The target was the bacterial endoribonuclease VapD.

Target sequence: MYAIAFDLKVSDLEQHYSGNSYNNAYGDIKKYLETKGFTRQQGSVYFGDPDQVDAVKCVMAVNALSNQFPWFKQCVTDIRMLRIEENNDLTPAL

Starting minibinder sequence: GEVELSPDQRRLAETLFRVLIREAGDDGERRRRLLRRFLREIREDAAEADDGADDADTDRFVRAMERFLRRRLQ

All structures and changes in binding described here came from computation, not from experiment.

The first mutant of the starting binder, the initial template, combined E to L at position 23, R to Y at 37, I to P at 42 and E to Q at 48. Binder E23 had hydrogen-bonded to target Y2 and R37 had formed a salt bridge with target D54, while I42 and E48 grazed target M60 and K36, respectively. Predicted affinity fell. The mutant could not be placed reliably on VapD; proline may have disrupted the binder's second helix, although no mutation was isolated.

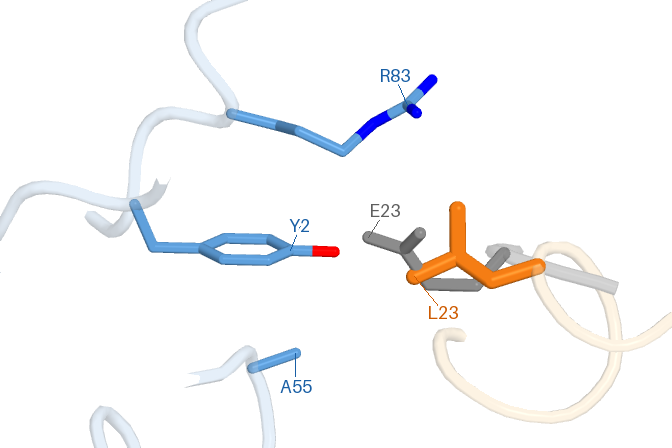
E to L at position 23, overlaid on the template's pose near target Y2, A55 and R83, with the old side chain gray, the new one orange and target residues blue. In every panel, a dashed line is a polar contact in that particular model; the text counts only contacts that most of the models share.

Next came L to T at position 12, E to V at 23, R to Y at 37 and E to M at 41. Binder L12 had rested against target M60 and N63, E23 and R37 had engaged Y2 and D54, and E41 had brushed V56 and K57. By the model, this mutant was less likely to bind. Its placement was uncertain; threonine and valine, both weaker helix formers than the residues they replaced, may have contributed.

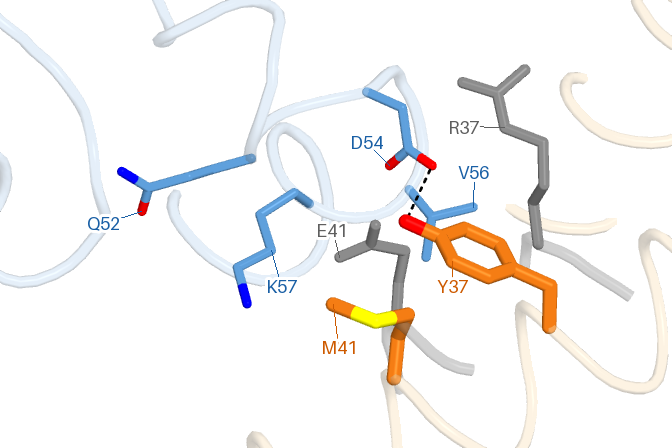
R to Y at position 37 and E to M at 41, with target Q52, D54, V56 and K57.

V to W at position 19 replaced a first-helix residue nestled against target A55 and M81. The modelled interaction weakened. No dependable binding arrangement emerged, possibly because the indole ring was too large for the space valine had occupied.

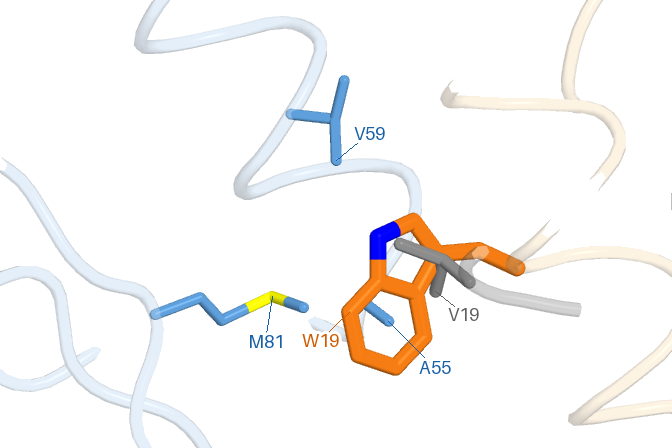
V to W at position 19, with target A55, V59 and M81.

A to D at position 49 altered a second-helix residue with no persistent target contact. Predicted affinity was essentially unchanged, and the template was retained. Aspartate found no lasting partner either, suggesting that this position lay outside the interface.

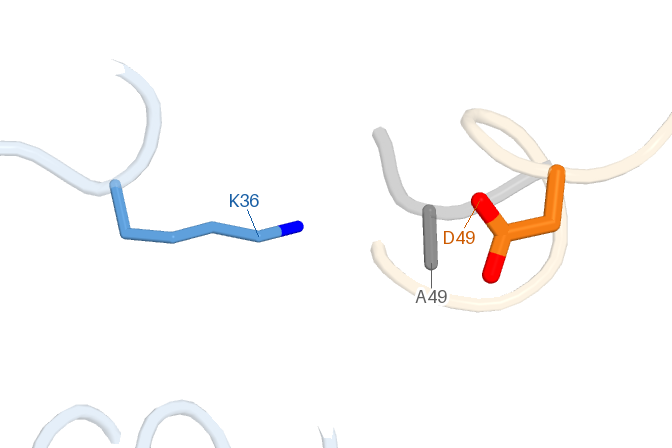
A to D at position 49, with target K36.

Another mutant carried L to I at position 16, E to D at 23, F to R at 38 and E to N at 48. The original residues had met target V59, Y2, V56 and, marginally, K36, in that order. Binding became less likely, by the model, and the complex had no well-defined geometry. A charged arginine facing hydrophobic target V56 was a plausible but unproven cause.

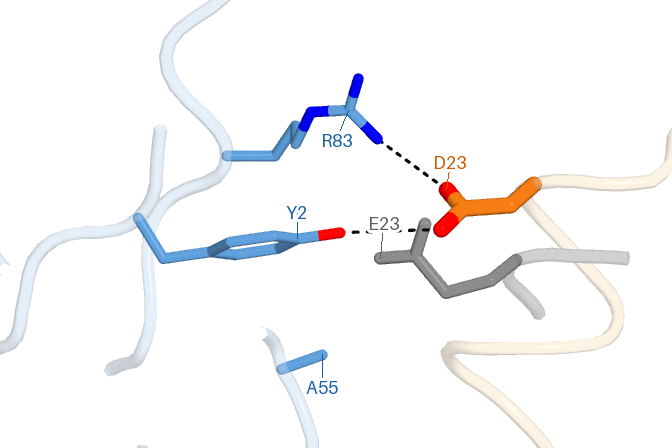
E to D at position 23, with target Y2, A55 and R83.

F to I at position 38 exchanged the aromatic ring lying against target V56 for a branched aliphatic side chain. Predicted affinity rose sharply, and this mutant became the template. Isoleucine kept the contact with target V56, and its smaller size may have let the helix settle more comfortably. The gain came even though binder R37 now lay near the like charge of target K57.

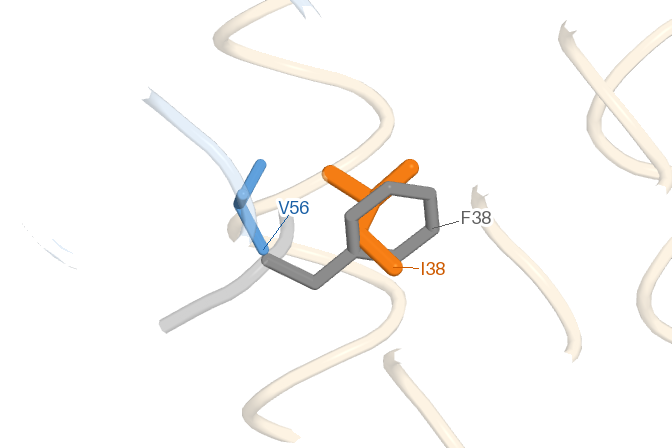
F to I at position 38, with target V56.

On this template, E to D at position 23 shortened a side chain that hydrogen-bonded to target Y2 and leaned on A55. The modelled interaction held about steady, and the mutation was not kept. Aspartate only skimmed both residues, implying that the hydrogen bond contributed little.

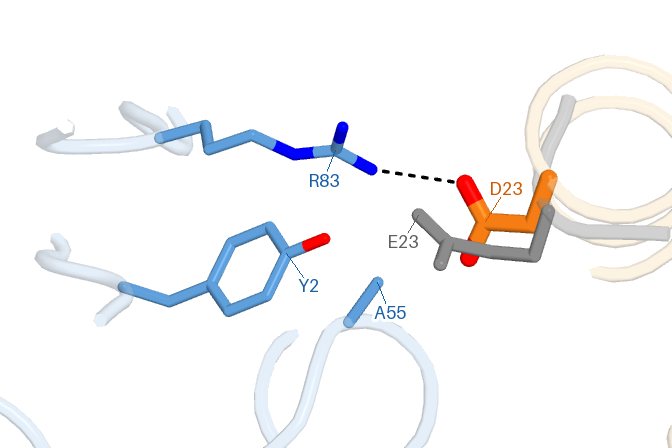
E to D at position 23, shown beside target Y2, A55 and R83.

R to L at position 37 removed an arginine that paired with target D54 but sat close to target K57. Predicted affinity declined. Leucine made no consistent contact, and binder E41 lost its packing against target M60. Giving up the interaction with D54 apparently cost more than any relief of charge repulsion returned.

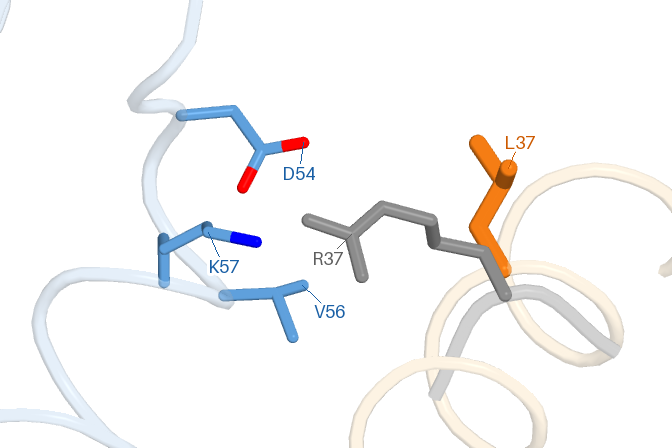
R to L at position 37, with target D54, V56 and K57.

The following mutant joined T to I at position 15, I to L at 38, E to Y at 41 and D to L at 45. Binder T15, I38 and D45 had touched target V59, V56 and M60, respectively, while E41 had lain along V56, K57 and M60 and formed a salt bridge with K57. The modelled interaction became much weaker. Binder I15 still met target V59, L38 touched V56 and M60, Y41 touched M60, and L45 reached M60 and A64. The salt bridge to target K57 was gone, which may have outweighed the added hydrophobic contact, though the individual effects could not be separated.

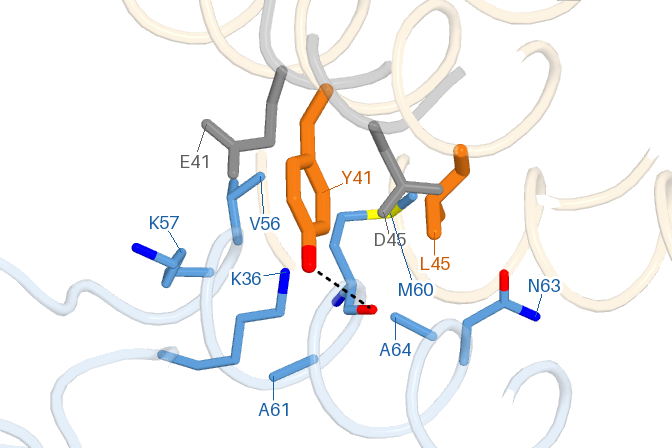
E to Y at position 41 and D to L at 45, with target residues including V56, K57, M60 and A64.

R to Y at position 37 was then made alone, again replacing the arginine that bridged to target D54 beside K57. The mutant was more likely to bind, by the model, and was adopted as the template. Tyrosine hydrogen-bonded to target D54 and packed against D54 and V56, although binder E41 lost packing with target K57 and M60. The likely advantage was that tyrosine kept a polar link to D54 and covered nonpolar surface without bringing a positive charge near K57.

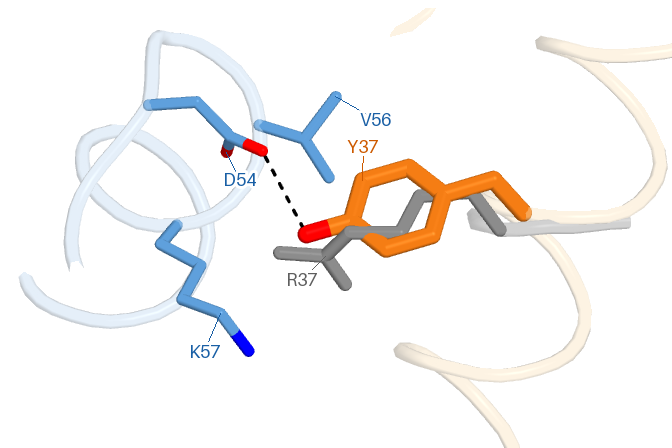
R to Y at position 37, with target D54, V56 and K57.

L to M at position 12 changed a first-helix residue in contact with target N63. This lowered predicted affinity. Methionine touched the same residue, so the contacts did not explain the loss; its greater flexibility may have played a part.

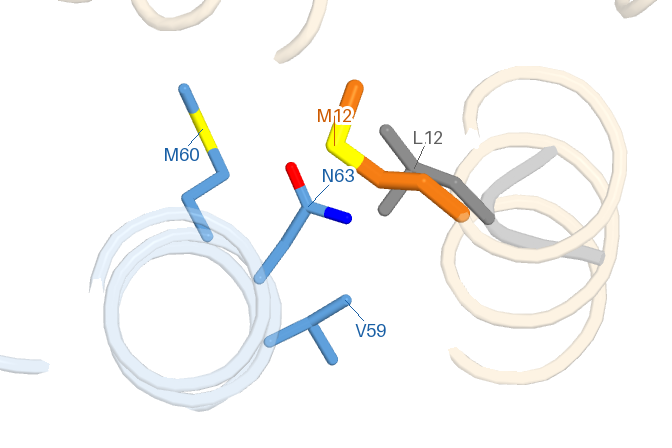
L to M at position 12, with target V59, M60 and N63.

A further mutant comprised E to A at position 2, I to V at 42, A to R at 47 and D to P at 51. Of these binder residues, only I42 had a steady partner, target M60; positions 2 and 51 lay in loops and 47 in the second helix. The modelled interaction strengthened, and all four mutations entered the template. Valine stayed against target M60, while binder L12 gained packing with M60 and E41 with target K57. A subtle repositioning of the helices or a loop stiffened by proline could have been responsible, but no single mutation could be credited.

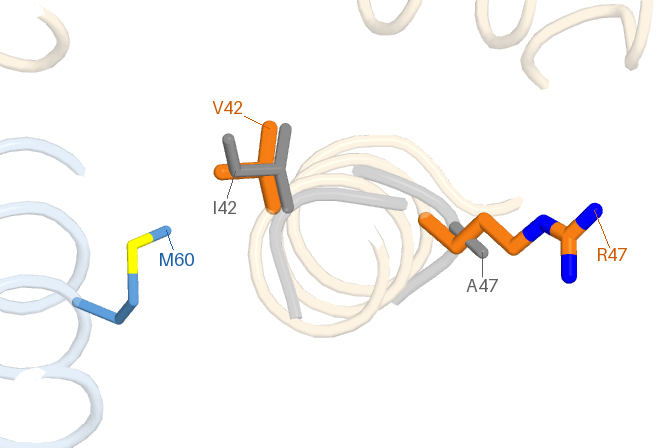
I to V at position 42 and A to R at 47, with target M60.

I to F at position 38 restored the starting residue where isoleucine had contacted target V56. By the model, the revertant was less likely to bind. Phenylalanine still reached V56, but binder E23 no longer packed against target A55, consistent with the larger ring disturbing the fit nearby.

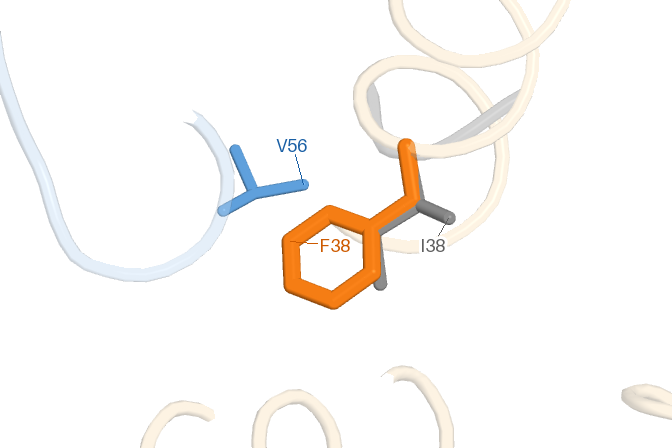
I to F at position 38, with target V56.

Y to R at position 37 took away the ring that had hydrogen-bonded to target D54 and lain against D54 and V56. Predicted affinity dropped. Arginine recovered its salt bridge with D54 but not the packing, suggesting that this site valued the ring's combined polar and nonpolar contact above charge pairing.

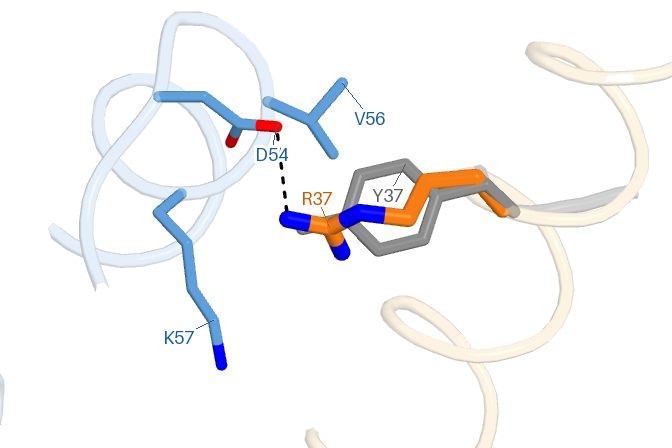
Y to R at position 37, with target D54, V56 and K57.

D to Q at position 8 was combined with R to G at 11, E to P at 23 and E to V at 41. Binder D8 and E41 had formed salt bridges with target K73 and K57, R11 had sat near the like charge of K73, and E23 had contacted target Y2 and A55. The result was a weaker modelled interaction. Binder Q8 hydrogen-bonded to target S66 and N67, V41 retained packing with V56 and K57, and G11 and P23 had no stable partners. Binder L20 gained contact with target A55, V56 and V59 as V19 lost A55. Both the missing salt bridges and destabilization of the first helix by glycine and proline were possible causes.

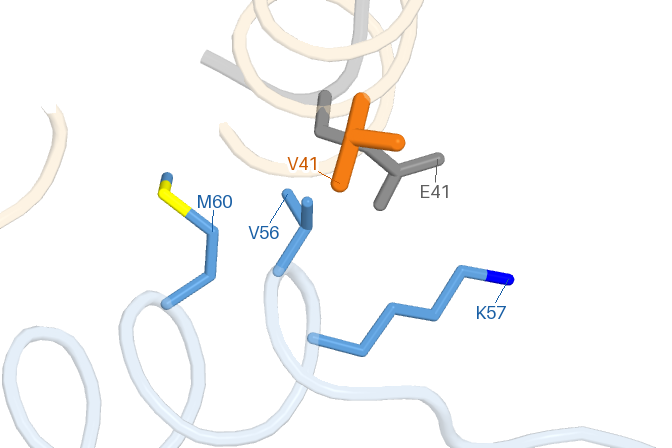
E to V at position 41, with target V56, K57 and M60.

R to A at position 22 truncated a first-helix residue that had no sustained contact with VapD. There was no appreciable change in predicted affinity, and the template stood. Alanine was equally uninvolved, so this side chain probably mattered little to the interface.

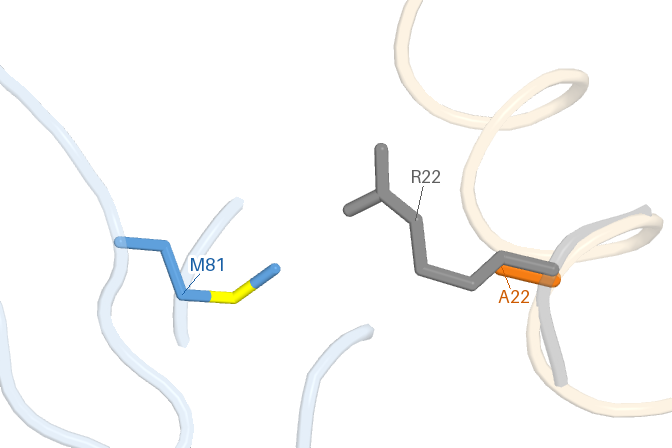
R to A at position 22, with target M81.

The best design overall carried E to A at position 2, R to Y at 37, F to I at 38, I to V at 42, A to R at 47 and D to P at 51. Its predicted affinity was far above that of the starting binder, and its interface was modelled with confidence.

Final sequence: GAVELSPDQRRLAETLFRVLIREAGDDGERRRRLLRYILREVREDAREADPGADDADTDRFVRAMERFLRRRLQ

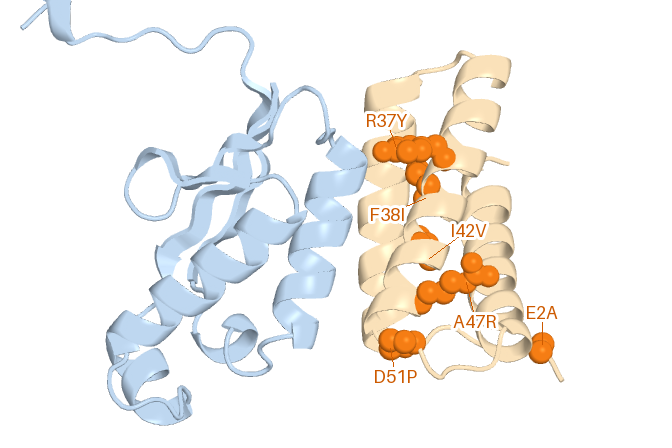
The final complex, with VapD in pale blue, the binder in pale orange and side chains that differ from the start as orange spheres.

Overall, the predictions favored two helices covering the hydrophobic target patch of A55, V56, V59 and M60 with modestly sized side chains: binder L12, T15, L16 and V19 on the first helix, and I38 and V42 on the second. The clearest preferences were for isoleucine over phenylalanine at position 38 and for tyrosine at 37, where one side chain could both hydrogen-bond to target D54 and pack against V56. Around this patch, acidic binder residues D8, E41 and E48 paired with target K73, K57 and K36, and D45 hydrogen-bonded to target N63, although none of these was tested alone. Binder positions 22 and 49 tolerated the mutations tried, as did 23 when shortened to aspartate. The predictions disfavored tryptophan at 19, methionine at 12 and leucine at 37. Less conclusively, since the evidence came from combined mutations, they also argued against a positive charge at 38, proline or glycine within the helices, and trading the acidic residues for hydrophobic ones.